# A minibinder for a Janthinobacterium LIM zinc-binding domain-containing protein

Target sequence: MPLDNRQADAAMPALVLLEIDPAVVVNGERHDDVYVAEDVRTYGAMRETCPMCIGKHLQLVLRQKDVRLAHLFCANCTRCYDARFADGSSALNY

Starting binder sequence: GVKVNKIYPIGPAFLIIEFNEPPALVFERDGNTIYATLSDDKDFEKFPKELRDFIKKLVDKGYKPISKEDKKKLLELLKKYGKNIDKLEKFLLQ

Co-folded model of the target and the binder:
Amino acid sequence: MPLDNRQADAAMPALVLLEIDPAVVVNGERHDDVYVAEDVRTYGAMRETCPMCIGKHLQLVLRQKDVRLAHLFCANCTRCYDARFADGSSALNY
Amino acid sequence: GVKVNKIYPIGPAFLIIEFNEPPALVFERDGNTIYATLSDDKDFEKFPKELRDFIKKLVDKGYKPISKEDKKKLLELLKKYGKNIDKLEKFLLQ
Repeated sequence: MPLDNRQADAAMPALVLLEIDPAVVVNGERHDDVYVAEDVRTYGAMRETCPMCIGKHLQLVLRQKDVRLAHLFCANCTRCYDARFADGSSALNY
Repeated sequence: GVKVNKIYPIGPAFLIIEFNEPPALVFERDGNTIYATLSDDKDFEKFPKELRDFIKKLVDKGYKPISKEDKKKLLELLKKYGKNIDKLEKFLLQ
């Protein structure tokens, strides 16, 4: 356990992940228990991991045909997340 | 040749550099610390060796912070491949 690095990283808090319904951030259709999004672009795995899927890095998803917010997406469980700083302000929007 | 196509700031915590060829280079900010990753695992087939080698250094697996020296080198290098990198400079200096 690298004590010094752990303490420094803890002093810079990670983003707070809040699960969101994908229908509020992207256009798409719900099929059974899966939401299939339209016109999304994915930009790879970020540092943040899914709270429900150990070790699965979240994908950055942005830009929709309609004006929508960016969000983080778990490709393993299909959950979507907003990302906030500790003070509640958005990390993904201004 | 490879050129910077567009630079997308995504709220205060993320920035995407899109080239006219895949992949895109993605930055995440955590306080004063910047991390880099790629939008996908594709080989940099059309990228000049200088640019490819430097980007690979930045995105080394393990989500390691970019040094102050490498931030400066990145700005200098990308001026060779595109105009209007002001958004990246602002992101790196925040």

The target, a LIM zinc-binding domain-containing protein from Janthinobacterium, offers a site made mostly of loops. One runs from R41 to R47, placing Y43 and M46 between two positive charges. Nearby lie the target's strand residues L60 and L62 and its tail, A91 to Y94.

The 94-residue starting binder meets this surface with four strands and their adjoining loops. Its I10, F14, I16 and V26 cover hydrophobic side chains, while its E18, E28 and D30 pair with the loop's arginines.

All structures and outcomes here are a model's predictions, plausible but untested by experiment. Each mutant carries one binder substitution and is compared with the parent, the best design up to that point.

## Y to K at position 63

Replacing the loop residue Y63 with lysine sends computed binding sharply down. The tyrosine rests against target M46, R47 and H57 and hydrogen-bonds to the backbone of A45. The mutant cannot be placed reliably on the target, so the importance of the lost ring and hydroxyl is an inference.

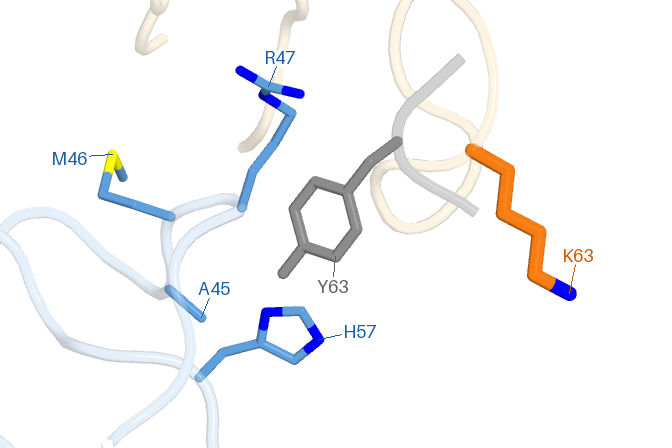
Y to K at position 63, overlaid on the parent's pose, with the old side chain gray, the new one orange and target A45, M46, R47 and H57 blue. Dashes in these pictures mark polar contacts in a single prediction; some don't hold up in repeat predictions, and the text doesn't count them.

## S to Y at position 39

With tyrosine in place of the loop residue S39, the mutant scores far below the parent. Serine touches target Y43 while its backbone hydrogen-bonds to that of G44. Tyrosine contacts target T42 through G44 and bonds to the T42 backbone, but the G44 bond disappears. Its bulk may disturb the fit between the main chains.

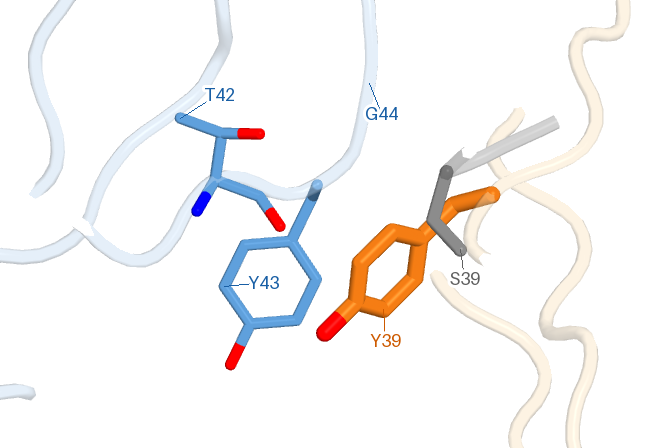
S to Y at position 39, beside target T42, Y43 and G44.

## T to N at position 37

Asparagine for T37, in the fourth strand, is strongly disfavored by the calculation. Threonine only grazes target A45 and M46, and the mutant has no dependable placement, so contacts explain little. Threonine's branched side chain generally suits a strand better, which may matter here.

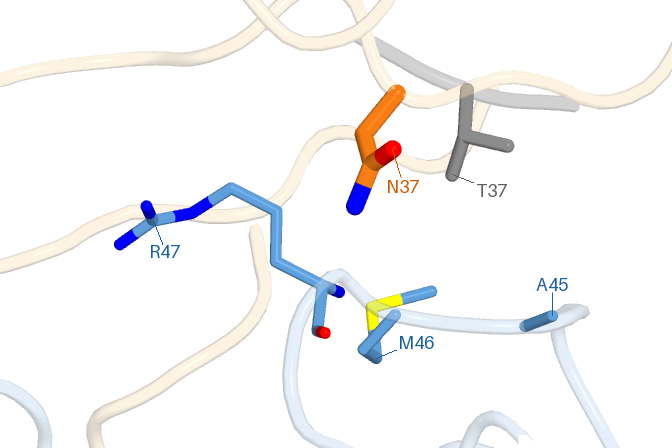
T to N at position 37, overlaid on the parent's pose near target A45, M46 and R47.

## E to Y at position 28

Changing E28 in the third strand to tyrosine is expected to give a much weaker binder. Glutamate forms a salt bridge with target R47 and a hydrogen bond to its backbone, whereas tyrosine finds no lasting partner. Binder D40 gains bonds to target T42, but binder A13 loses its hold on target A91. The ring seems a poor replacement for polar contacts with the loop.

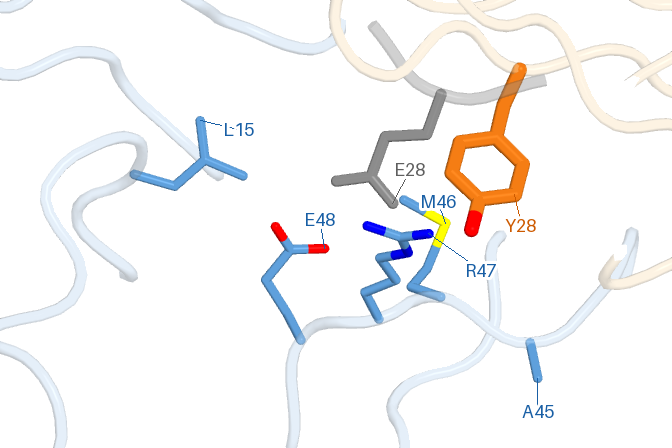
E to Y at position 28, with target L15 and A45 through E48.

## Y to S at position 63

Serine at position 63 is inferior to tyrosine by the score. The contacts with target A45, M46, R47 and H57 all lapse, although binder I10 picks up target L92. Serine retains a hydroxyl but presumably lacks the ring's reach and packing surface.

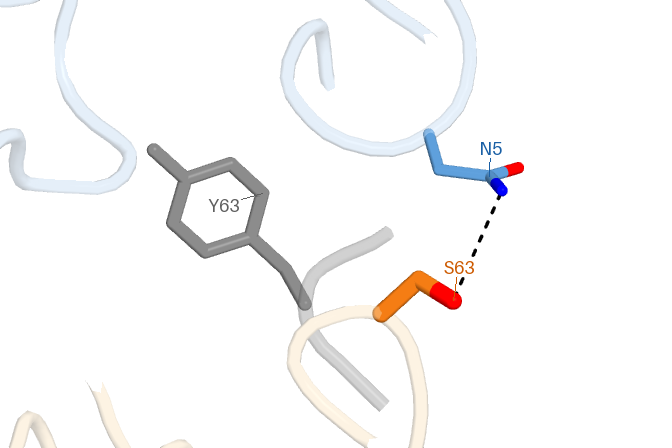
Y to S at position 63, with the parent overlaid on the mutant's pose and target N5 drawn.

## L to D at position 38

Computed binding falls steeply when aspartate replaces L38 in the fourth strand. Neither residue does more than brush the target loop, yet neighboring binder S39 loses contact with target Y43, and binder F14 with target L60. The effect is probably indirect, with the new charge unsettling the strand.

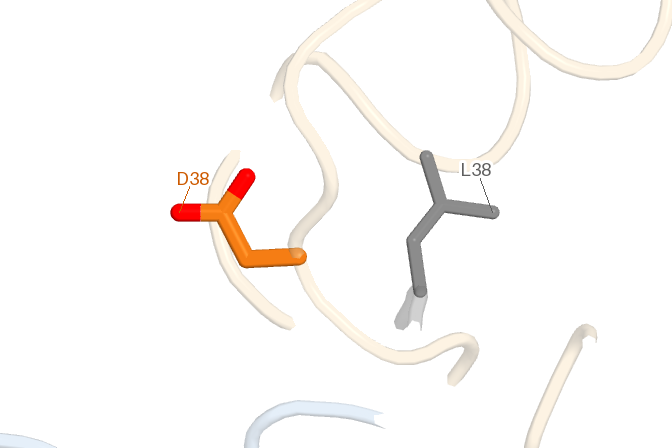
L to D at position 38, with the parent overlaid on the mutant's pose and no target residue close enough to draw.

## G to S at position 31

The mutant with serine for the loop residue G31 scores far below the parent. Glycine has no persistent target contact and the mutant's placement is uncertain, so contacts offer no explanation. The loop may need a backbone shape that glycine adopts more easily.

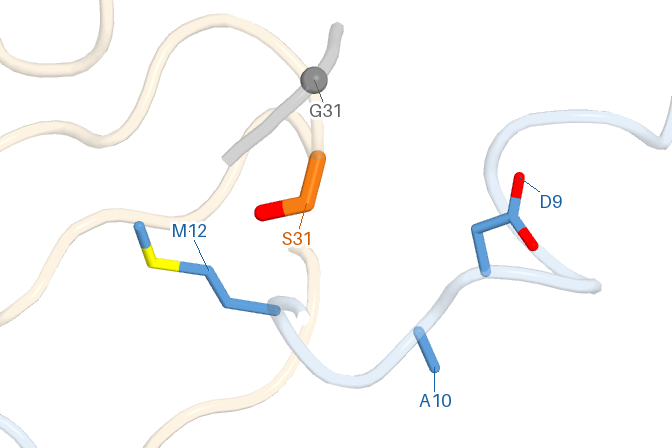
G to S at position 31, with target D9, A10 and M12.

## S to L at position 39

Leucine at position 39 is heavily disfavored by the calculation. It still lies against target Y43 but, like tyrosine, gives up the backbone hydrogen bond with G44. Binder V26 also parts from target Y43. That two different large residues lose the same bond suggests a preference for a small one.

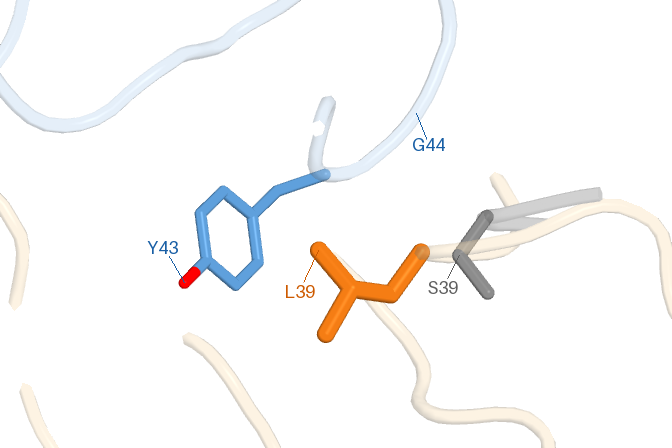
S to L at position 39, beside target Y43 and G44.

## E to K at position 28

With lysine replacing E28, the mutant is expected to be a stronger binder, and it becomes the parent. Glutamate pairs with target R47 but also sits near the like charge of E48. Lysine instead hydrogen-bonds to the backbone of target Y43, G44 and A45 and lies against M46 and L60. Its ammonium group plausibly suits the loop's carbonyl oxygens, and its carbon chain the hydrophobic neighbors.

The binder also shifts. Its T37 gains a bond to the target Y43 backbone and its F14 reaches target A70, while its P12 and A13 lose contacts with target A91. This rearrangement may contribute to the outcome.

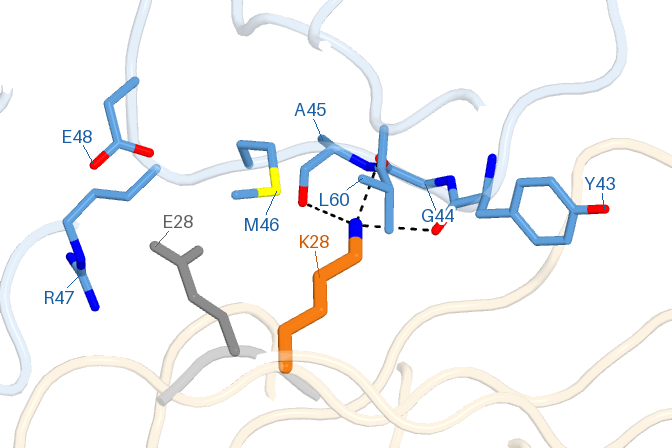
E to K at position 28, with target Y43 through E48 and L60.

## A to L at position 24

Leucine in place of the loop residue A24 scores far below the new parent. Alanine just skims target R41 and Y43, and no trustworthy arrangement emerges for the mutant. Crowding is possible, but the contacts do not establish it.

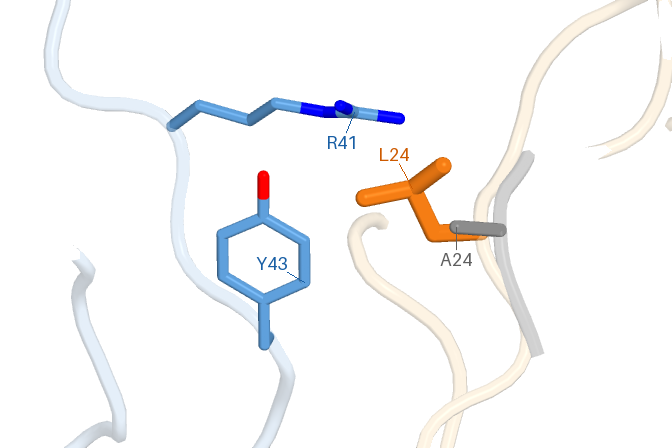
A to L at position 24, overlaid on the parent's pose near target R41 and Y43.

## I to E at position 16

Substituting glutamate for I16 in the second strand brings computed binding down greatly. Isoleucine's packing against target Y43 gives way to a salt bridge with target R68. Binder E18 meanwhile loses its bridge to target R41, and binder L38 its backbone bond to target G44. The new ion pair apparently cannot repay these losses and the cost of charging a hydrophobic patch.

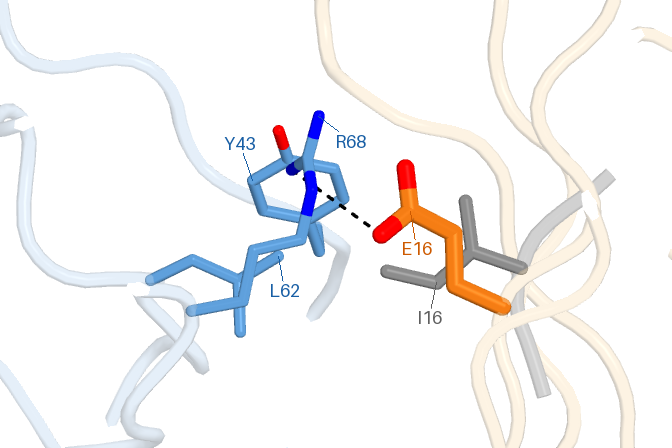
I to E at position 16, with target Y43, L62 and R68.

## K to E at position 6

Glutamate for K6, in the first strand, is favored by the calculation and joins K28 in the parent. The lysine at position 6 lies close to the positive target R68, and glutamate turns that likely repulsion into a salt bridge. This appears to outweigh the loss of the backbone bond between binder L38 and target G44. Unlike glutamate at position 16, it reaches the arginine without sacrificing a hydrophobic contact.

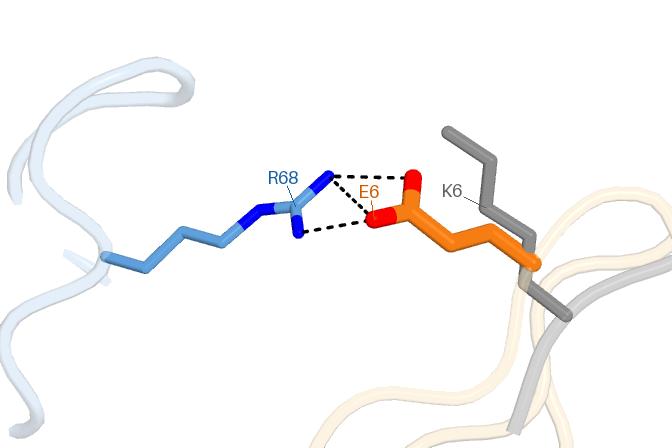
K to E at position 6, beside target R68.

## Y to K at position 63, with E6 and K28

On this parent, lysine for Y63 is again far inferior by the score. Tyrosine here nestles against target M46, R47 and H57, with hydrogen bonds involving each. Lysine makes only glancing contact with R47, and the bridge from binder E6 to target R68 is lost too. The ring may therefore steady the wider interface.

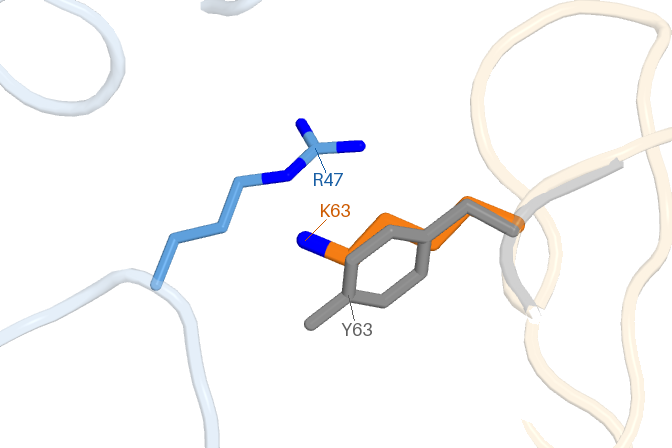
Y to K at position 63, with the parent overlaid on the mutant's pose near target R47.

## K to N at position 64

Asparagine in place of the loop residue K64 leaves computed binding about the same, and the parent is retained. Neither side chain engages the target steadily. The backbone bond from binder L38 to target G44 returns without evident benefit.

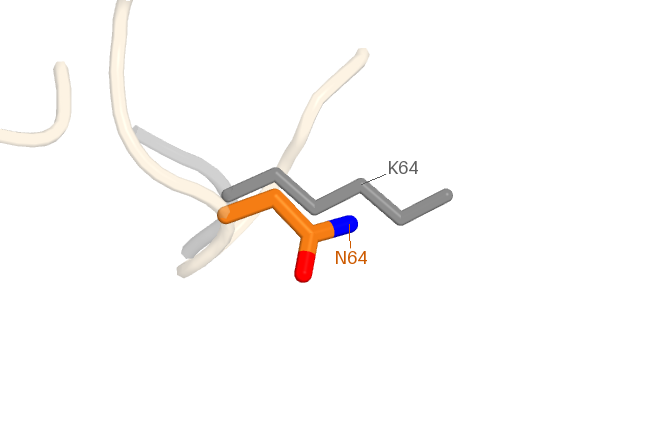
K to N at position 64, with no target residue close enough to draw.

## K to F at position 28

The mutant with phenylalanine for K28 is expected to be a much weaker binder. The ring still touches target M46 but cannot make lysine's hydrogen bonds to Y43, G44 and A45. Binder P12 and A13 recover contacts with target A91, suggesting a drift toward the starting arrangement. Hydrophobic contact alone seems insufficient here.

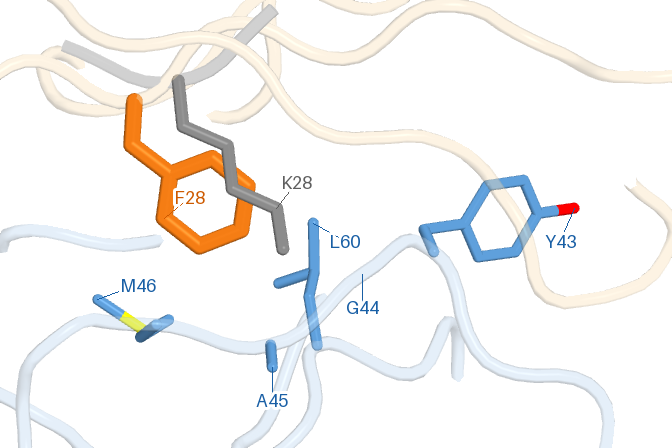
K to F at position 28, with target Y43 through M46 and L60.

## Y to E at position 63

Glutamate at position 63 scores far below the parent's tyrosine. Although an acid could in principle pair with target R47, it keeps none of the ring's contacts, and binder K28 loses its bonds to target Y43 and G44. Together with the lysine and serine mutants, this suggests that neither charge nor a hydroxyl replaces the aromatic surface.

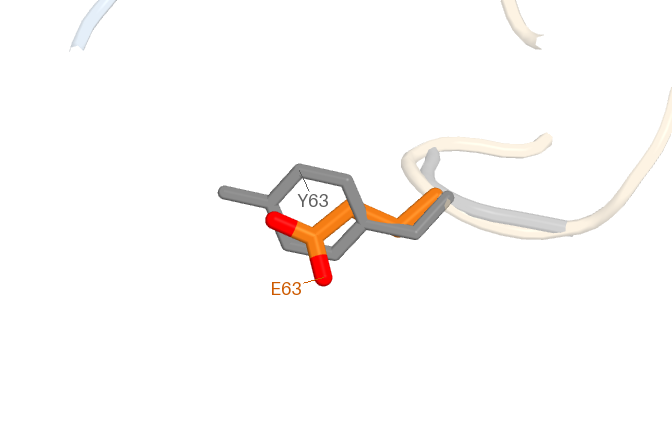
Y to E at position 63, with the parent overlaid on the mutant's pose and no target residue close enough to draw.

## The resulting design and what the target favors

The best design overall carries E to K at position 28 and K to E at position 6. It scores above the starting binder, and its interface is predicted with confidence.

Final binder sequence: GVKVNEIYPIGPAFLIIEFNEPPALVFKRDGNTIYATLSDDKDFEKFPKELRDFIKKLVDKGYKPISKEDKKKLLELLKKYGKNIDKLEKFLLQ

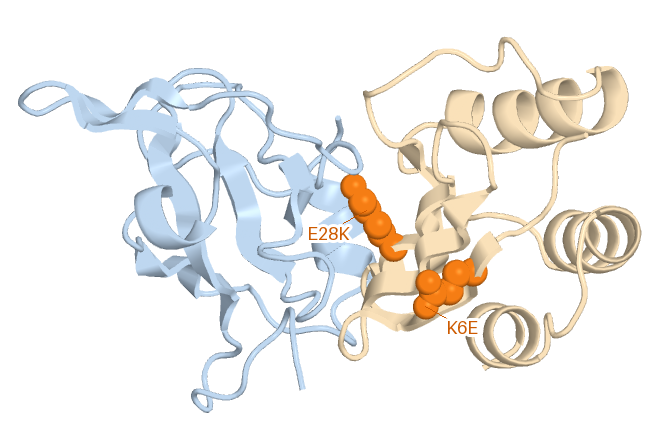
The whole final complex, with the target pale blue, the binder pale orange and side chains that differ from the start as orange spheres.

The predictions favor a binder that engages the backbone of the target's R41 to R47 loop as well as its side chains. Lysine at binder position 28 donates hydrogen bonds to that backbone, while tyrosine at 63 supplies both bonding and packing around target M46, R47 and H57. Binder T37, a small S39 and D40 extend the polar contacts along the loop.

Alongside, the modelled interface uses hydrophobic residues: binder I16 and V26 against target Y43, and binder I10 and F14 over the patch formed by target L60, L62 and A70. Acidic residues answer the arginines, with binder E6 facing target R68, binder E18 and D41 facing target R41, and binder D30 facing target R47. Several of these positions are never varied, so their roles rest on modelled contacts alone.

The predictions disfavor replacing binder Y63, aromatic rings at 28, bulk at 24 or 39, and acids in place of the hydrophobic residues at 16 or 38. They also favor keeping binder G31 and T37, a reminder that a residue with little target contact is not necessarily free to change.